# Designing a minibinder against an archaeal DUF4325 protein

The target is a DUF4325 domain-containing protein from Candidatus Altarchaeales, and the sequence used here may represent just one domain of it.

Target sequence: MKEINVSIFQILKRDIGGYRHEIQYIRNTIEEKMQSAKENVKVINVDFKEITLVTHSFADEIFSVKEGFEKQNKKVEFINMNDDVRKMIEIIHRRRPYILKNREEAISKHTYPDADKIIRVVAN

Starting minibinder, 76 residues: DDEEERAEALVELYEAMAQEIENIRAEGLPEEARFFIRVAMRELGKRRAEFSPEDYDRLREELFELFEELFEEEEQ

In silico complex, binder last:
């Protein structure tokens, strides 16, 4: 079974997963490694080594990446989270259905409740 | 890539983090909020040099107020 590893720290050069747009760099790296692989990739390991803090926006978007690749029959694993980051991810994941519903409601009204949600998390 | 722009982005990141911690507490998850604030304050302290003294002091005070509220509840 072919696996690839994608290091968040090596991509971002920073120990904080802070911004939604940063996930595009991670997504691009996954795609590049999948294209370079000589075999069909089945497992994608997203490596949290050296990451000490994650924001809601970062975690929400990394779950979207995970879900997107899982629809393609890839297994996405989050690995090497320290205890703090693992707990942060778990808290955010538990709240994710609520967060996604609020975002969808804001979009369907053709407005965003907060135009700067790219960086700030507003729970409305 | 301006150093000032990076510092402003970090300030916004920690302000969003404080709001997220408040939201977690308001949802009835005080133990989770206490965990989040402890980590956020530790990481802020590591990055003191990346902020202006004004921004650092303001963020530290904001997080410390929230920390005191959350941990007063724990002592009950």
């Amino acid at each position: 079974m072919k696996e690839i590893n994608v290091s968040i720290f090596q991509i971002l050069k920073r120990d904080i997963g802070g911004y939604r747009h940063e996930i595009q760099y991670i997504r691009n790296t996954i795609e590049e490694k999948m294209q370079s692989a000589k075999e069909n990739v089945k497992v994608i390991n997203v490596d949290f080594k050296e990451i000490t803090l994650v924001t809601h926006s970062f975690a929400d978007e990394i779950f979207s990446v995970k879900e997107g690749f899982e629809k393609q029959n890839k297994k996405v694993e989050f690995i090497n989270m320290n205890d703090d980051v693992r707990k942060m991810i778990e808290i955010i994941h538990r709240r994710r259905p609520y967060i996604l519903k609020n975002r969808e409601e804001a979009i369907s009204k053709h407005t965003y409740p907060d135009a700067d949600k790219i960086i700030r998390v507003v729970a409305n | 890539d301006d150093e000032e722009e990076r510092a402003e982005a970090l300030v916004e990141l920690y302000e969003a983090m404080a709001q997220e911690i408040e939201n977690i507490r308001a949802e009835g998850l005080p133990e989770e909020a206490r965990f989040f604030i402890r980590v956020a304050m530790r990481e802020l302290g590591k990055r003191r040099a990346e902020f202006s003294p004004e921004d650092y002091d303001r963020l530290r005070e904001e997080l410390f107020e929230l920390f005191e509220e959350l941990f007063e509840e724990e002592e009950q």

The site spans helices and loops of the target. The helices contribute His56, Ser57, Asp84, Lys87, Met88, Ile91 and Arg95, while the loops supply Asp15, Ile16, Gly18, Tyr19, Thr52, Leu53 and Thr55.

Every structure and binding effect described here was computed, and none was measured. In each trial, a script made substitutions in the best design so far, called the template. The first template was the starting binder, which the modelling could not place on the target with confidence.

## Trial 1: Phe35→Tyr/Glu43→Arg

Phe35→Tyr/Glu43→Arg was predicted to weaken binding. Both positions lie in the binder's second helix, where one substitution added a hydroxyl to an aromatic ring and the other reversed a negative charge. Neither design had a reliable placement, so contacts could not explain the drop. The template stayed as it was.

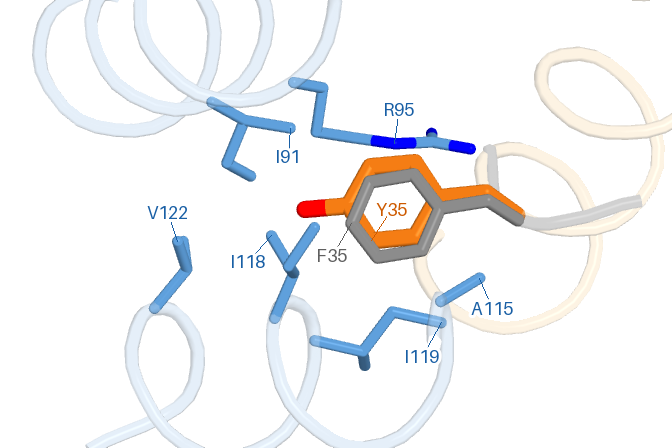
Phe35→Tyr in superimposed binders, with the old side chain gray, the new one orange and target residues, including Ile91 and Arg95, blue. Throughout, dashed lines are the polar contacts of just the one model drawn; the text follows the consensus of the predictions, so the two can differ.

## Trial 2: Glu12→Lys/Glu27→Ala

With Glu12→Lys/Glu27→Ala, the binder scored about level with the template. The pair took two acidic side chains off the first helix and added a basic one, but this sizeable shift in charge left the binding mode just as uncertain. Neither substitution was kept.

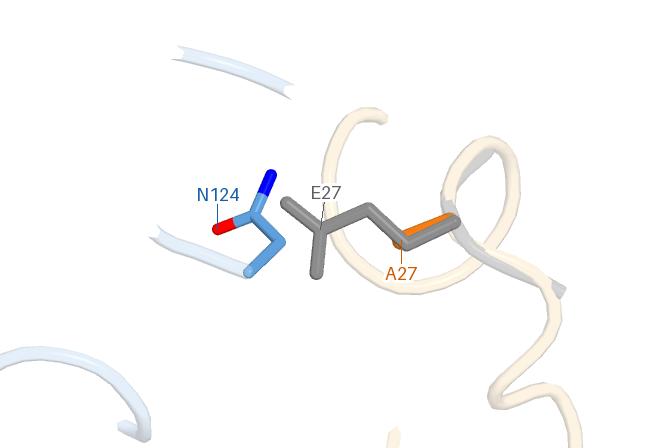
Glu27→Ala in superimposed binders, with target Asn124.

## Trial 3: Glu27→Gln/Glu43→Arg

The calculation disfavored Glu27→Gln/Glu43→Arg. Glutamine preserved the shape of the first-helix glutamate without its charge, while position 43 again became positive. No dependable interface emerged to account for the result, and the pair was dropped.

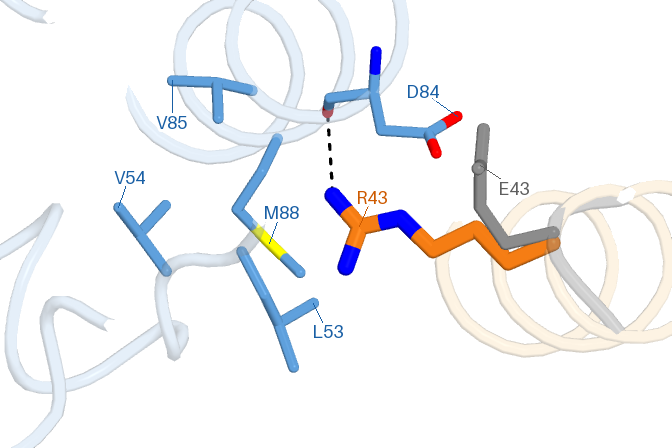
Glu43→Arg in superimposed binders, with target Leu53, Asp84 and Met88.

## Trial 4: Arg42→His/Arg47→Pro

Arg42→His/Arg47→Pro scored below the template and was discarded. It removed two long, positive side chains from the second helix. Proline also lacks the backbone NH needed for helical hydrogen bonding, so it may have disturbed the helix, though with both placements uncertain this remained a guess.

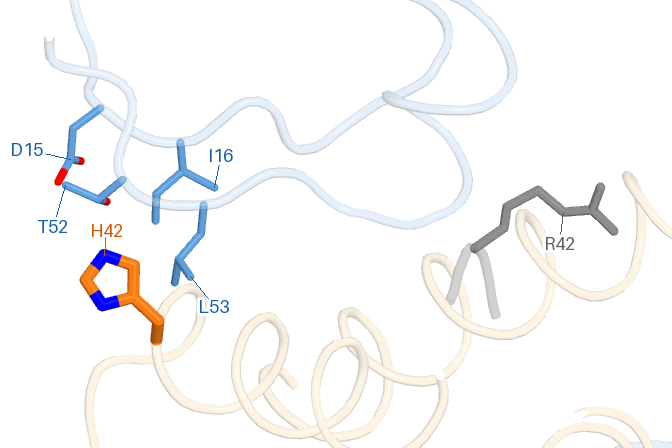
Arg42→His in superimposed binders, with target Asp15, Ile16, Thr52 and Leu53.

## Trial 5: Leu13→Met/Arg42→Thr

Predicted binding weakened with Leu13→Met/Arg42→Thr. The first helix gained a more flexible hydrophobic residue, and the second traded arginine for a short, uncharged one. Losing binder Arg42 was common to this trial and the previous one, but there were no trustworthy contacts to tie it to the decline. The template was retained.

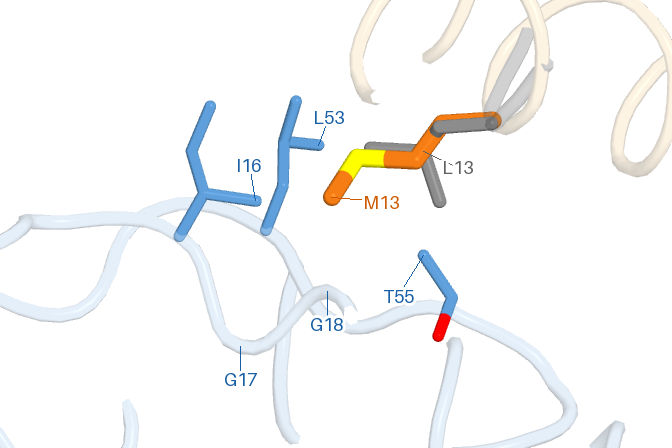
Leu13→Met in superimposed binders, with target Ile16, Gly18, Leu53 and Thr55.

## Trial 6: Ile24→Val/Glu43→Arg

Ile24→Val/Glu43→Arg was disfavored by the calculation and set aside. Valine shortened a hydrophobic side chain in the first helix, and the binder still had no settled position. Arginine at binder position 43 had now appeared in three lower-scoring variants, which cast suspicion on it, although it was never tested alone.

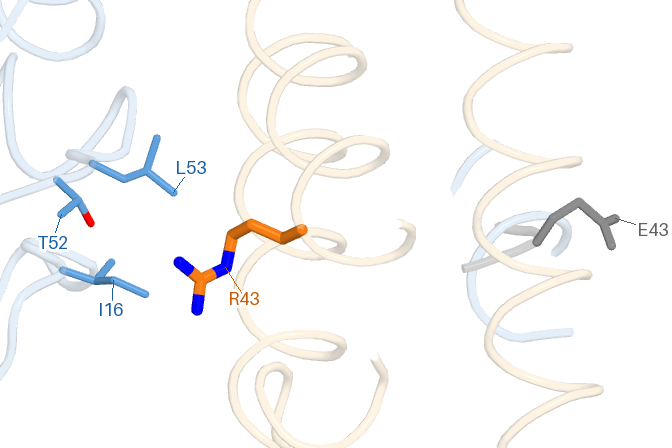
Glu43→Arg in superimposed binders, with target Ile16, Thr52 and Leu53.

## Trial 7: Leu29→Arg/Glu43→Thr

Leu29→Arg/Glu43→Thr was predicted to strengthen binding, and the variant became the template. For the first time, the binder could be placed with confidence. Its Arg29, in the loop between the first two helices, lay against target Arg95, while its Thr43 grazed target Leu53.

These contacts did not readily explain the gain. Arginines can stack their flat ends together, but their like charges also repel. Threonine may have suited the edge of a leucine better than a long, charged glutamate or arginine did. Because the substitutions arrived together, neither could be given the credit.

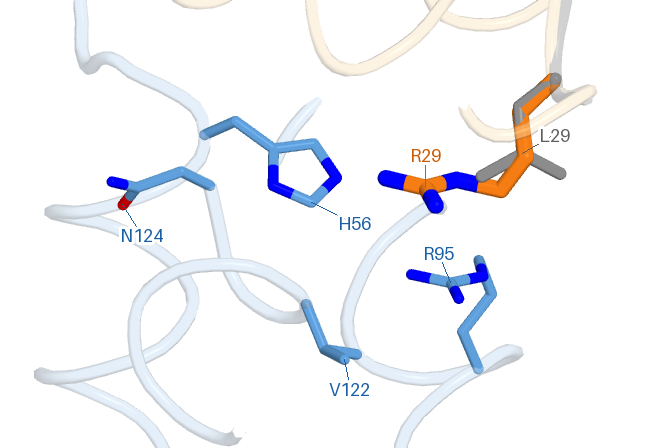
Leu29→Arg in superimposed binders, with target His56 and Arg95.

## Trial 8: Ile24→Thr/Glu32→Leu

Ile24→Thr/Glu32→Leu scored far below the new template and was not kept. Binder Ile24 had rested against target His56, and binder Glu32 had packed against target Ile91 while forming a salt bridge with target Arg95. The variant could no longer be placed reliably.

Threonine offered less nonpolar surface to the histidine ring, and leucine could not pair with a positive charge. Either loss might have unsettled the interface.

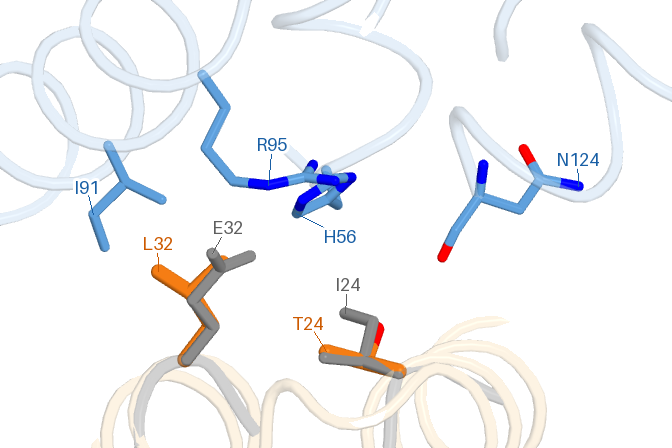
Glu32→Leu and Ile24→Thr in superimposed binders, with target His56, Ile91 and Arg95.

## Trial 9: Glu15→Arg/Ala16→Phe

The calculation favored Glu15→Arg/Ala16→Phe, and both first-helix substitutions were carried forward. Binder Ala16 had only brushed target Tyr19, whereas Phe16 packed against Tyr19, Thr55 and Ser57. Binder position 15 made no consistent contact before or after.

The likeliest reading was that the aromatic ring filled space that a methyl group had left open, although a charge effect from binder Arg15 could not be excluded. The second helix adjusted too: binder Phe36 gained contact with target His56, and binder Val39 lost its packing against target Leu53.

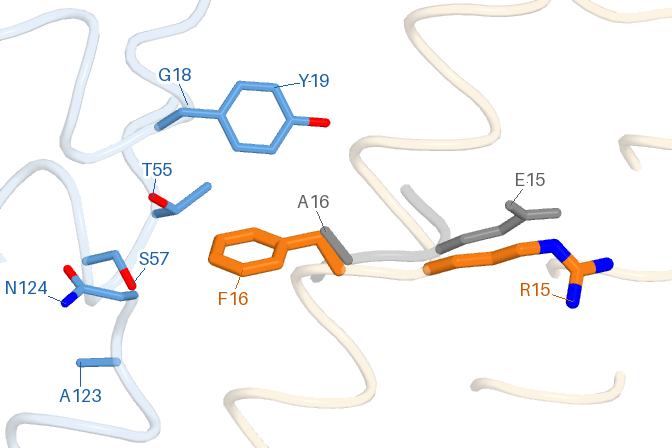
Ala16→Phe and Glu15→Arg, with target Tyr19, Thr55 and Ser57.

## Trial 10: Phe16→Arg/Thr43→Ile

Phe16→Arg/Thr43→Ile was predicted to weaken binding sharply. The binder lost the ring that had sat against target Tyr19, Thr55 and Ser57, and its modelled position became uncertain again. A flexible, charged arginine was probably a poor stand-in on this uncharged surface.

Binder Thr43 had made only glancing contact with target Leu53, but the larger isoleucine may also have played a part. The template kept both of its residues.

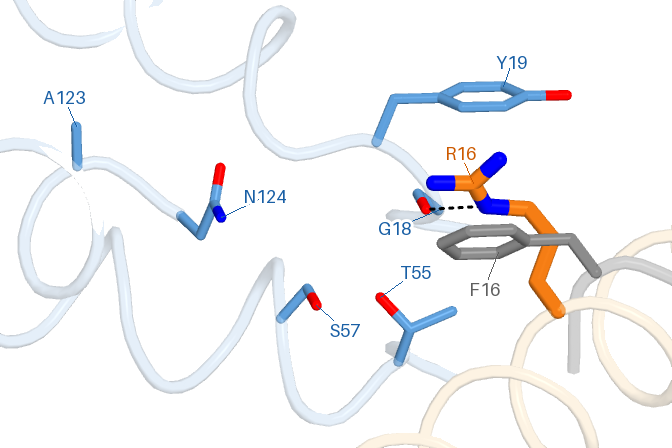
Phe16→Arg, with target Tyr19, Thr55 and Ser57.

## Trial 11: Asn23→Gln/Phe36→Tyr

Asn23→Gln/Phe36→Tyr scored far above the template and replaced it. In the second helix, binder Phe36 had packed against target His56 and Met88. Tyr36 preserved that packing, reached target Thr55 as well, and formed a hydrogen bond to the backbone of His56.

Tyrosine plausibly suited this spot because it kept the ring while adding a hydroxyl for a nearby polar backbone group. Binder position 23, in the first helix, had no lasting target contact as either residue, though its contribution was not tested separately. The gain came despite the loss of the salt bridge between binder Glu32 and target Arg95, suggesting that this pairing was dispensable.

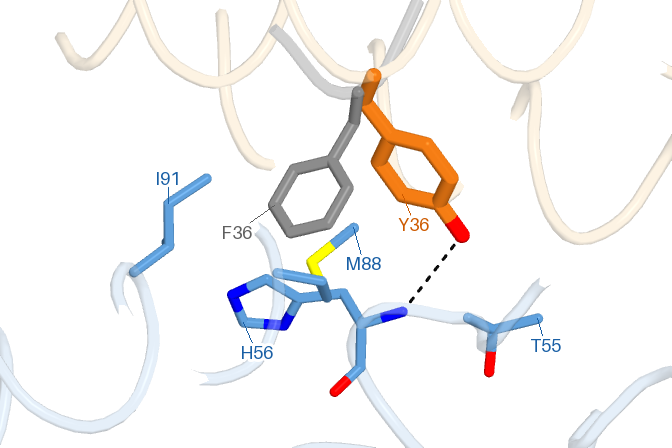
Phe36→Tyr, with target Thr55, His56, Met88 and Ile91.

## Trial 12: Glu12→Tyr/Arg42→Glu

Glu12→Tyr/Arg42→Glu was strongly disfavored by the calculation, and the template stood. Binder Glu12 had just skimmed target Tyr19, while binder Arg42 had formed a salt bridge with target Asp84. The variant had no dependable placement.

Putting glutamate opposite aspartate would turn attraction into repulsion, making position 42 the more obvious suspect. That reading also fitted the earlier declines with histidine and threonine there, although a bulky tyrosine at position 12 could have added to the cost.

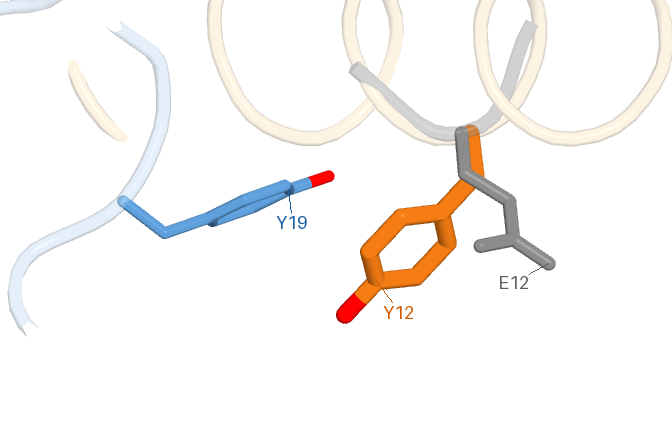
Glu12→Tyr in superimposed binders, with target Tyr19.

## Trial 13: Tyr36→His/Val39→Thr

Predicted binding fell steeply with Tyr36→His/Val39→Thr, and the pair was rejected. Binder His36 still packed against target Met88, but it lost the tyrosine's contacts with Thr55 and His56, including the backbone hydrogen bond. One turn along the helix, binder Val39 had packed against target Asp84, whereas Thr39 only lightly touched Asp84 and Leu53.

Binder Phe35 also lost contact with target Met88. Histidine was probably too short to span the tyrosine's position, and together the two more polar residues appeared to loosen the packing of the second helix.

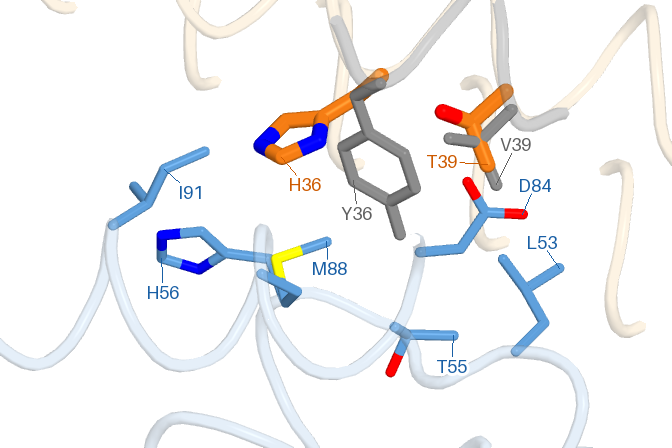
Tyr36→His and Val39→Thr, with target Leu53, Thr55, His56, Asp84 and Met88.

## Trial 14: Phe35→Met/Val39→Glu

Phe35→Met/Val39→Glu scored far below the template and was not adopted. Binder Phe35 had lain across target Asp84, Lys87, Met88 and Ile91. The binder now shifted, bringing Met35 against target Ile91, Arg94 and Arg95. Binder position 39 moved from Asp84 to Lys87, Met88 and Ile91. The loss of a broad ring, or repulsion between the new glutamate and target Asp84, could have driven the slide.

New contacts appeared: binder Arg6 formed a salt bridge with target Asp15, Leu13 met target Thr55, and Glu32 met target Arg95. They apparently did not make up for the disruption, which also separated binder Met17, Glu32 and Tyr36 from target Leu53, Ile91 and Thr55, respectively.

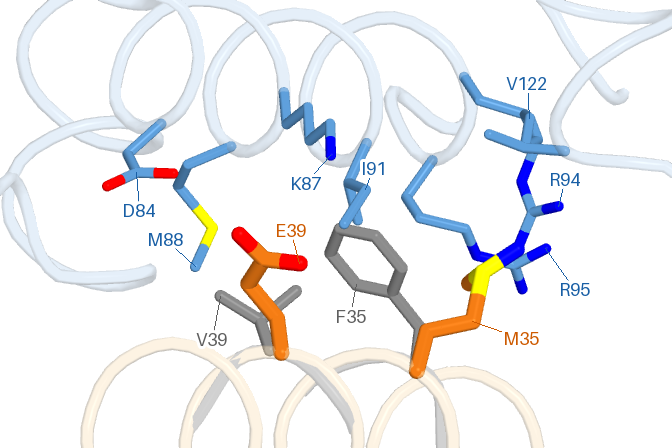
Phe35→Met and Val39→Glu in superimposed binders, with target Asp84, Lys87, Met88, Ile91 and Arg95.

## Trial 15: Leu13→Met/Glu20→Asp

The calculation heavily disfavored Leu13→Met/Glu20→Asp, leaving the template unchanged. Binder Met13 kept the leucine's packing against target Ile16, Gly18 and Tyr19, and its backbone even gained a hydrogen bond to Tyr19.

Further along the first helix, binder Glu20 had hydrogen-bonded to the backbone of target His56 and Ser57 and to the Ser57 side chain. Asp20 still touched His56 but made none of those bonds. Aspartate carries the same charge on a side chain one carbon shorter, so lost reach was the likelier explanation.

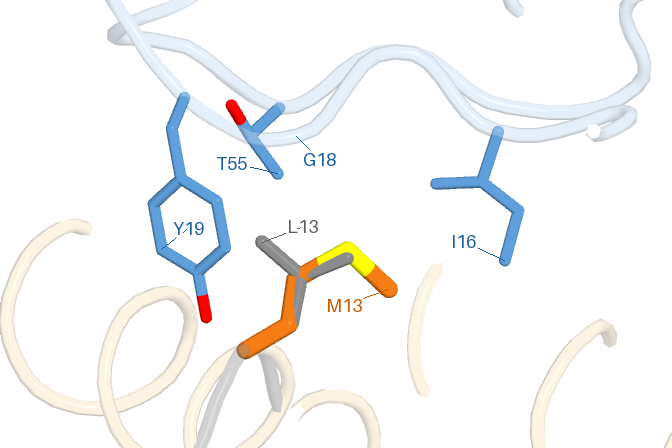
Leu13→Met in superimposed binders, with target Ile16, Gly18, Tyr19 and Thr55.

## Trial 16: Glu20→Asp/Arg29→Asn

Glu20→Asp/Arg29→Asn was predicted to weaken binding greatly and was discarded. The variant had no reliable position on the target. It shortened the binder side chain that had hydrogen-bonded to target His56 and Ser57, and removed the loop arginine that had lain against target Arg95.

Any relief of like-charge repulsion was evidently not enough to rescue it. A second large drop involving binder Asp20 supported the case for glutamate, although the loop substitution may have shared the blame.

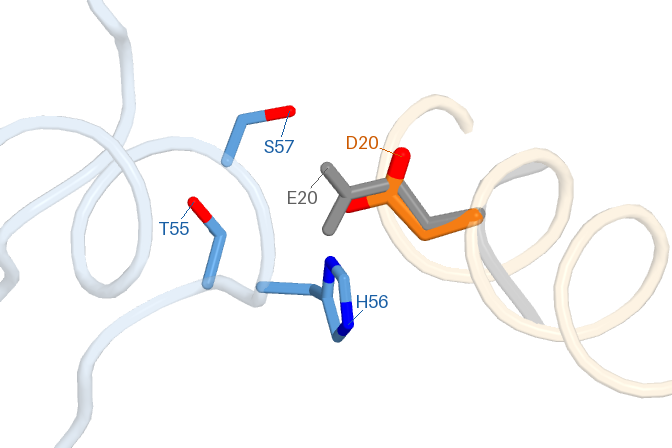
Glu20→Asp in superimposed binders, with target Thr55, His56 and Ser57.

## The final design

The best design was the template from trial 11, carrying Glu15→Arg/Ala16→Phe/Asn23→Gln/Leu29→Arg/Phe36→Tyr/Glu43→Thr. It scored far above the starting binder, and its interface was predicted with confidence.

Final sequence: DDEEERAEALVELYRFMAQEIEQIRAEGRPEEARFYIRVAMRTLGKRRAEFSPEDYDRLREELFELFEELFEEEEQ

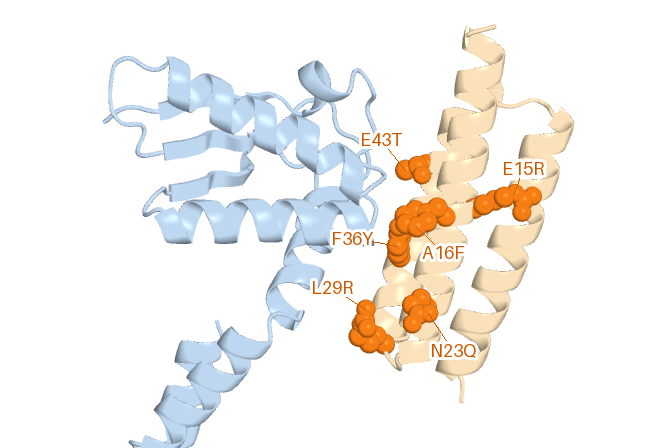
The final complex, with the target pale blue, the binder pale orange and side chains that differ from the start shown as orange spheres.

## What this target wants from a binder

The predictions favored a binder that met target Thr55, His56 and Ser57 with both packing and hydrogen bonds. That meant a glutamate at binder position 20, long enough to reach the backbone, and a tyrosine at 36, offering a ring and a hydroxyl.

Around these, the preferred side chains were largely hydrophobic. Binder Phe16 lay against target Tyr19, and binder Phe35 covered the helical surface from Asp84 to Ile91. Binder Leu13, Met17, Ile24 and Val39 filled in against target Ile16, Leu53, His56 and Asp84, respectively. The favored design also paired binder Arg42 with target Asp84 and binder Arg47 with target Asp15. Binder Glu32 packed against target Ile91, and binder Arg29 was tolerated beside target Arg95 despite their like charges.

The calculation disfavored variants that shortened binder Glu20, gave up the rings of Phe16, Phe35 or Tyr36, made positions 24 or 39 polar, removed Arg42 or put arginine at 43. Since every substitution was tested with a partner, these preferences are inferences, best supported where a lower score coincided with the loss of a specific contact.